# Antibody Fv substitutions against a CDGSH-type iron-binding zinc finger protein

An arginine held between acidic side chains from both antibody chains marks this site on the iron-binding zinc finger CDGSH type domain-containing protein from Burkholderiaceae. All structures here are computed, and every outcome comes from a predicted rating of the interface, not a measurement.

Target: MTTTITLTDDGPLQVTGDFDLVDDAGVAFRRRKMCLLCRCGRTLRPPFCDASHTAAEFVSCPRAPLPTPIEDA

Starting design: VH: QVQLVQSGAEVKKPGASVKVSCKASGYTFPYLTFNWVRQAPGQGLEWMGEIGDLYDETYYDEKFQGRVTMTRDTSISTAYMELSRLRSDDTAVYYCARMSLLPDSSLDYWGQGTTVTVSS VL: DIQMTQSPSFLSASVGDRVTITCRASQSISDYLAWYQQKPEKAPKRLIYKASNLQSGVPSRFSGSGSGTEFTLTISSLQPEDFATYYCQQYYDDPITFGQGTKLEIK

Numbering is sequential along each chain, and residues without a chain label belong to the target. The arginine is R32, in a basic loop running from R30 to K33. The site also includes a strand surface around Q14, M34 and L36, and a loop carrying R45, F48 and C49. The starting Fv is the first working design.

1. Heavy-chain E50R/T58V replaces a glutamate that forms a salt bridge with R32 and rests on M34, and a threonine that only grazes M34. The mutant scores far below the working design, and no reliable pose emerges. An arginine facing R32 probably turns attraction into repulsion, though the valine may contribute.

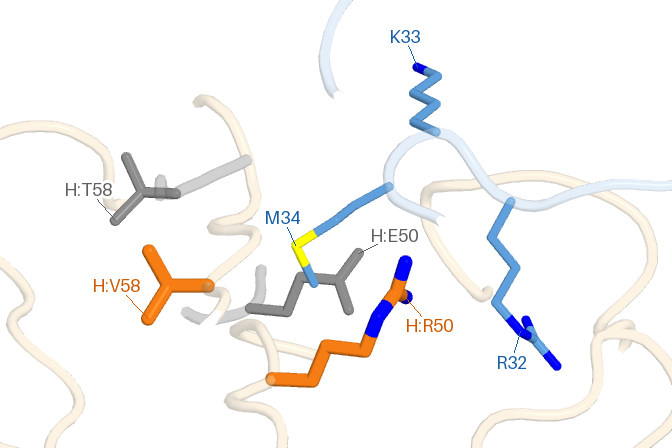
Heavy-chain E50R/T58V beside R32, K33 and M34, with old side chains gray, new ones orange and target residues blue. Only one of the repeated predictions is pictured each time, with dashes for its possible hydrogen bonds; the text counts only contacts that most of the models share.

2. Heavy-chain E50D and light-chain D94N alter the acids paired with R32; the light-chain aspartate also hydrogen-bonds to the K33 backbone. This mutant scores below the working design and cannot be placed with confidence. Shortening one acid and neutralizing the other likely loosens the hold on R32.

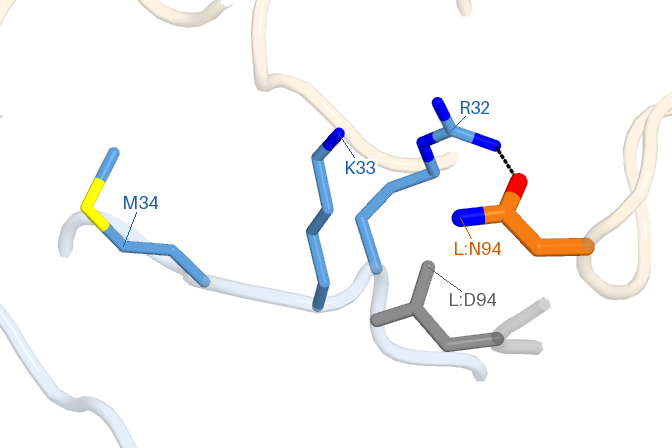
Light-chain D94N beside R32, K33 and M34.

3. Heavy-chain G52L/P103I comes with light-chain D93A. The glycine hardly reaches M34, the proline lies against F48, and the aspartate forms a salt bridge with R31. The result is about level with the working design, which stays. The leucine meets M34, the isoleucine only brushes R45 and C49, and the alanine touches R31 without a charge pair. Packing lost elsewhere, on T6, M34 and A51, may offset any gain.

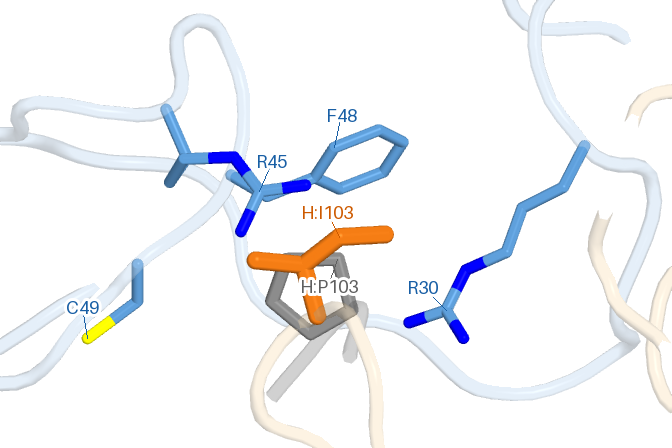
Heavy-chain P103I near R30, R45, F48 and C49.

4. Heavy-chain P103I is now combined with light-chain Y91L/D93A. Along with the proline on F48 and the aspartate on R31, this replaces a tyrosine whose backbone hydrogen-bonds to R30. The mutant scores above the working design and takes its place. The isoleucine nestles among R30, R45, F48 and D50 and bonds backbone to backbone with C49, while the leucine keeps the R30 bond and the alanine stays against R31. Unlike proline, isoleucine has a backbone NH to donate, which may help. Mutant 3 also had it, so the benefit seems to depend on including light-chain Y91L or omitting heavy-chain G52L.

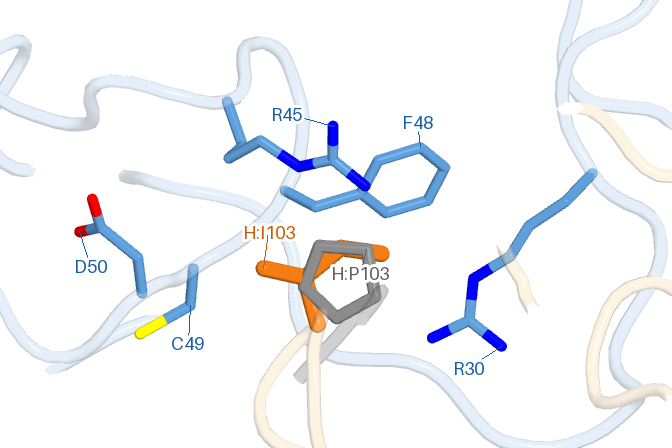
Heavy-chain P103I among R30, R45, F48, C49 and D50.

5. Heavy-chain Y55H/S106D changes a tyrosine resting on T6 and a serine with no steady target contact. Scoring far above the working design, this pair is carried forward. The histidine still rests on T6, and the aspartate makes no lasting contact, so direct contacts do not explain the gain. The effect may be indirect: heavy-chain L102 trades D50 for L36, heavy-chain I103 adds packing on C49, and light-chain Y32 settles against R45.

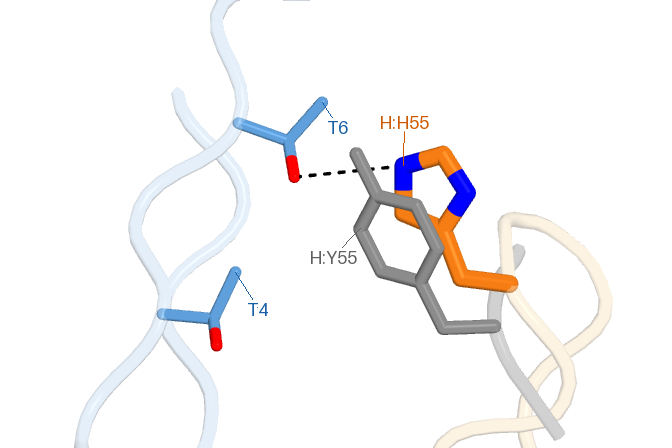
Heavy-chain Y55H beside T4 and T6.

6. Heavy-chain L102V and light-chain Y92G shrink a leucine touching L36, C49 and A51 and a tyrosine lying along F29, R30 and R31, hydrogen-bonded to that loop's backbone. The mutant falls far below the working design, with no dependable pose. Both substitutions remove packing surface, and glycine may also make its loop too flexible.

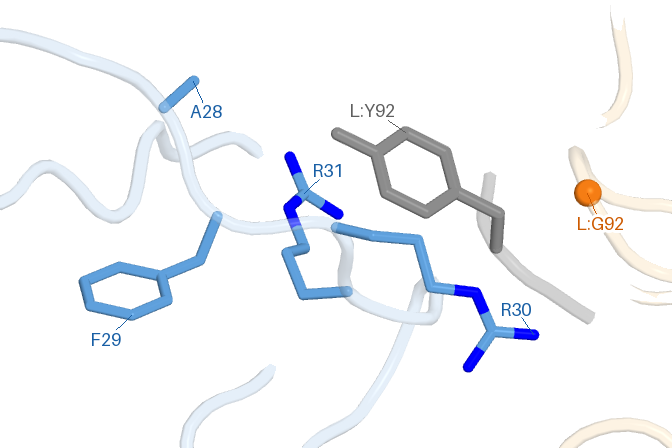
Light-chain Y92G beside A28, F29, R30 and R31.

7. Heavy-chain Y59M joins light-chain Y92M/D94R. The heavy-chain tyrosine touches M1 and K33, the light-chain tyrosine covers F29 to R31, and the aspartate pairs with R32. Together they score far below the working design, and the pose is uncertain. An arginine pointed into the basic loop is a likely cause, although the missing aromatic rings could matter too.

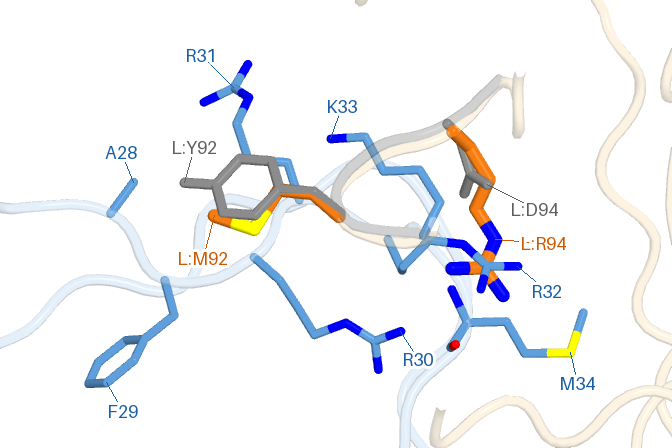
Light-chain Y92M/D94R laid onto the working design's pose, along target residues A28 to M34.

8. Heavy-chain Y31R and light-chain D31R replace a tyrosine packed against T8, P12 and L36 and an aspartate paired with R45. The score lands far below the working design's. The heavy-chain arginine touches L36 and hydrogen-bonds to Q14, while heavy-chain E57 loses its own Q14 bond. The light-chain arginine finds no steady partner. Losing both ring packing and a salt bridge plausibly outweighs the new bond.

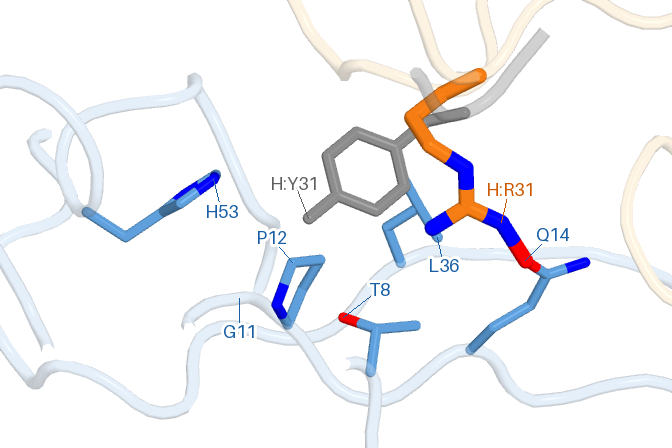
Heavy-chain Y31R near T8, P12, Q14, L36 and H53.

9. Heavy-chain H55Y/I103P restores two starting residues, removing the histidine on T6 and the isoleucine seated among R30, R45 and F48 to D50. This mutant scores far below the working design. The tyrosine still touches T6, but the proline only skims F48 and C49, without the backbone bond. That fits a role for the backbone NH, although the two reversions are not separated.

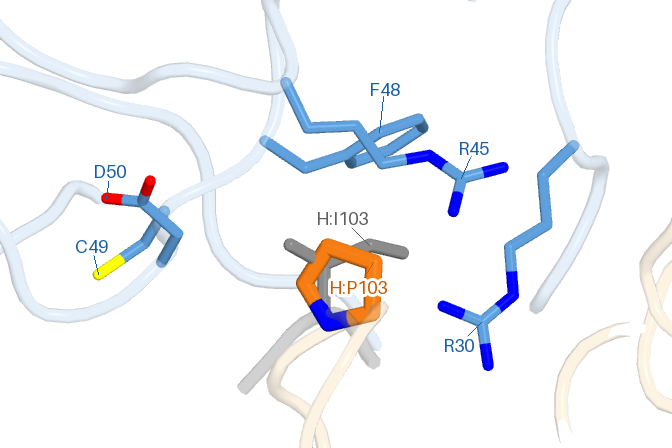
Heavy-chain I103P among R30, R45, F48, C49 and D50.

10. Heavy-chain I103V/D104G trims the same isoleucine and removes an aspartate that forms a salt bridge with R45. The pair scores far below the working design. Valine keeps the C49 backbone bond but packs only against R45 and F48, and glycine has no stable contact. The backbone bond alone therefore seems insufficient; side-chain bulk, the neighboring charge or loop stiffness probably matters too.

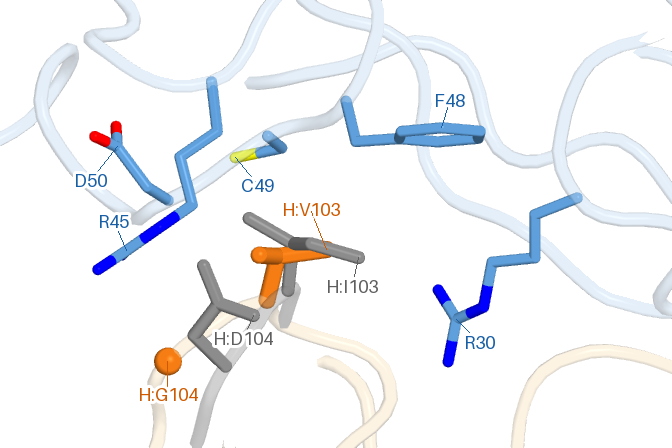
Heavy-chain I103V/D104G near R30, R45, F48, C49 and D50.

11. Heavy-chain E57H/L101S comes with light-chain L91W. The glutamate hydrogen-bonds to Q14, the heavy-chain leucine covers Q14, M34 and L36, and the light-chain leucine's backbone bonds to R30. The mutant ends up far below the working design. Histidine touches T16, K33 and M34 without the Q14 bond, serine loses touch with the target, and tryptophan packs against R30 instead of bonding. New hydrogen bonds elsewhere, to R30 and R32, apparently cannot make up for these losses.

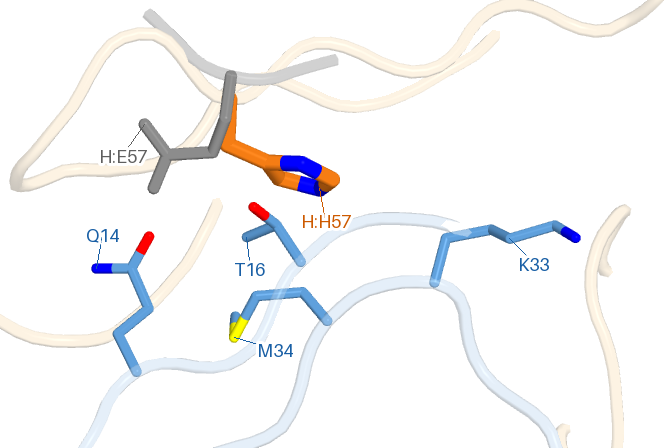
Heavy-chain E57H beside Q14, T16, K33 and M34.

12. Heavy-chain Y31E and light-chain L91Y exchange the ring on T8, P12 and L36 for an acid and return the leucine at R30 to tyrosine. The outcome is far below the working design, with no trustworthy pose. Since the starting Fv accommodates that light-chain tyrosine, suspicion falls mainly on placing a charge against nonpolar P12 and L36.

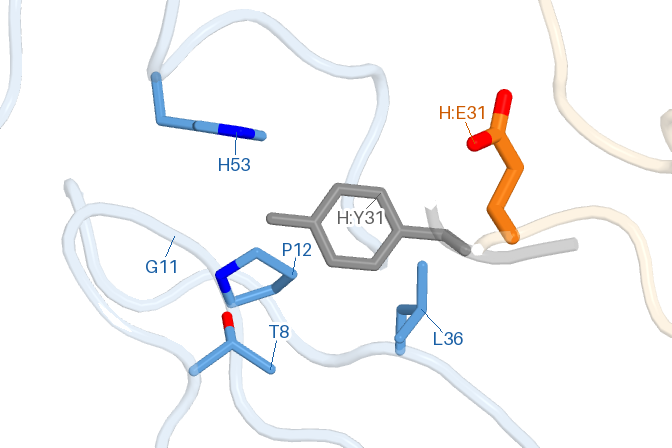
Heavy-chain Y31E laid onto the working design's pose, near T8, P12, L36 and H53.

13. Heavy-chain Y31R/I103F and light-chain A93H change the tyrosine over P12 and L36, the isoleucine beside F48, and the alanine against R31. This combination scores far below the working design, and its placement is unresolved. Phenylalanine may be too bulky for the isoleucine's niche, but the arginine, shared with mutant 8, could also account for the drop.

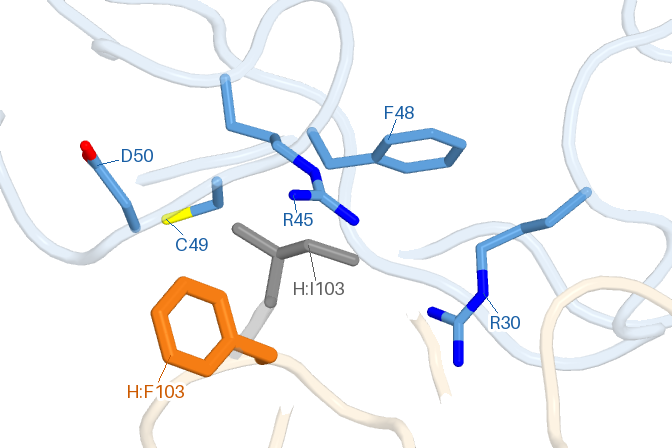
Heavy-chain I103F laid onto the working design's pose, among R30, R45, F48, C49 and D50.

14. Heavy-chain L54Y/D104Q enlarges a leucine lying on T6 and Q14 and neutralizes an aspartate paired with R45. It scores far below the working design, and the pose shifts. The new tyrosine occupies P12 and L36, which heavy-chain Y31 gives up along with T8. The glutamine hydrogen-bonds with R30 and C49 in place of the salt bridge. The tyrosines may compete for one patch, compounding the lost charge pair.

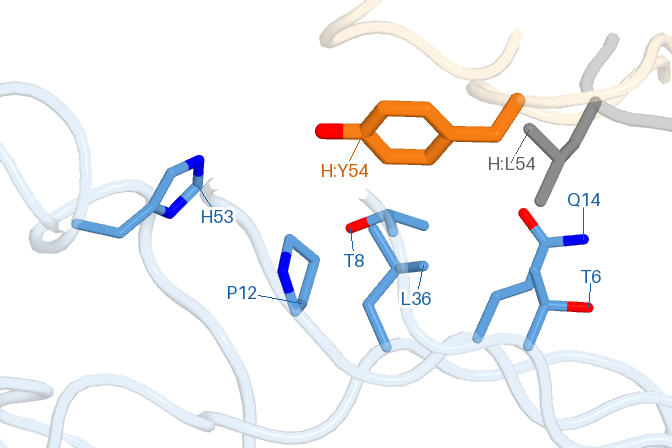
Heavy-chain L54Y near T6, T8, P12, Q14 and L36.

15. Heavy-chain L54Q/I103Y replaces the leucine on T6 and Q14 and the isoleucine that contacts R30, R45 and F48 to D50. The mutant scores far below the working design and yields no convincing pose. As in mutant 13, a ring may crowd the isoleucine's niche, while polar glutamine may pack less well than leucine.

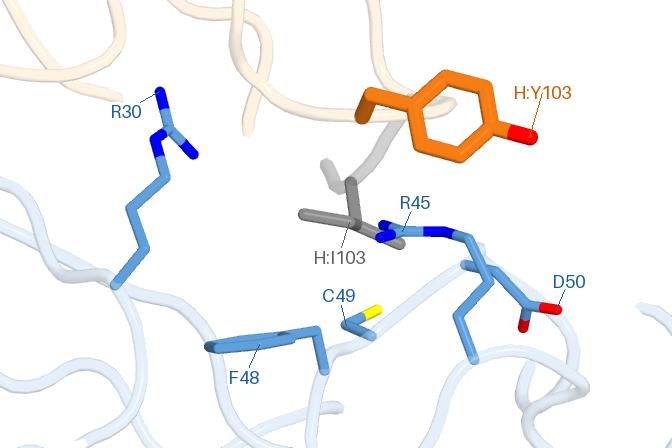
Heavy-chain I103Y among R30, R45, F48, C49 and D50.

The best design overall is mutant 5, carrying heavy-chain Y55H/P103I/S106D and light-chain Y91L/D93A. It scores far above the starting Fv, and its interface is predicted with confidence.

Final design: VH: QVQLVQSGAEVKKPGASVKVSCKASGYTFPYLTFNWVRQAPGQGLEWMGEIGDLHDETYYDEKFQGRVTMTRDTSISTAYMELSRLRSDDTAVYYCARMSLLIDSDLDYWGQGTTVTVSS VL: DIQMTQSPSFLSASVGDRVTITCRASQSISDYLAWYQQKPEKAPKRLIYKASNLQSGVPSRFSGSGSGTEFTLTISSLQPEDFATYYCQQLYADPITFGQGTKLEIK

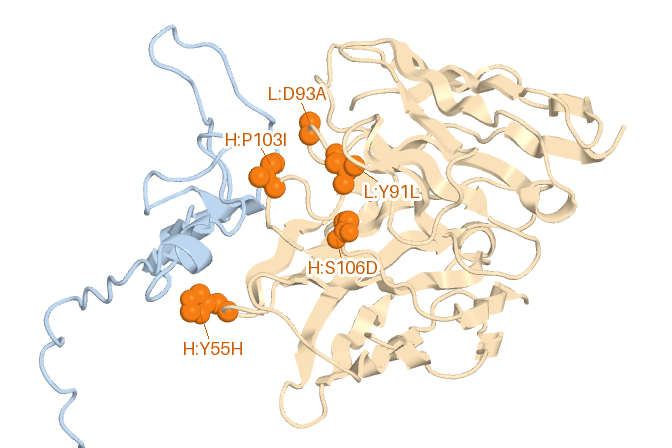
The final complex, with the target pale blue, the binder pale orange and side chains that differ from the start as orange spheres.

The predictions favor acids facing the target's arginines: heavy-chain E50 and light-chain D94 at R32, and heavy-chain D104 and light-chain D31 at R45. The salt bridge to R31 appears dispensable, with light-chain Y92 and light-chain A93 packing there. On the strands, they favor an aromatic ring at heavy-chain 31, leucines at heavy-chain 54, 101 and 102, and a hydrogen-bond partner for Q14 at heavy-chain 57. Heavy-chain 103 does best as isoleucine, filling the niche by F48 while its backbone pairs with C49. Heavy-chain H55 and heavy-chain D106 are favored as a pair, for unclear reasons.

Every mutant combines substitutions, so these preferences for single positions remain inferences. With that limit, the predictions argue against positive charge near R32 or R45, charged residues over P12 and L36, smaller side chains at the main packing positions, and proline or an aromatic ring at heavy-chain 103.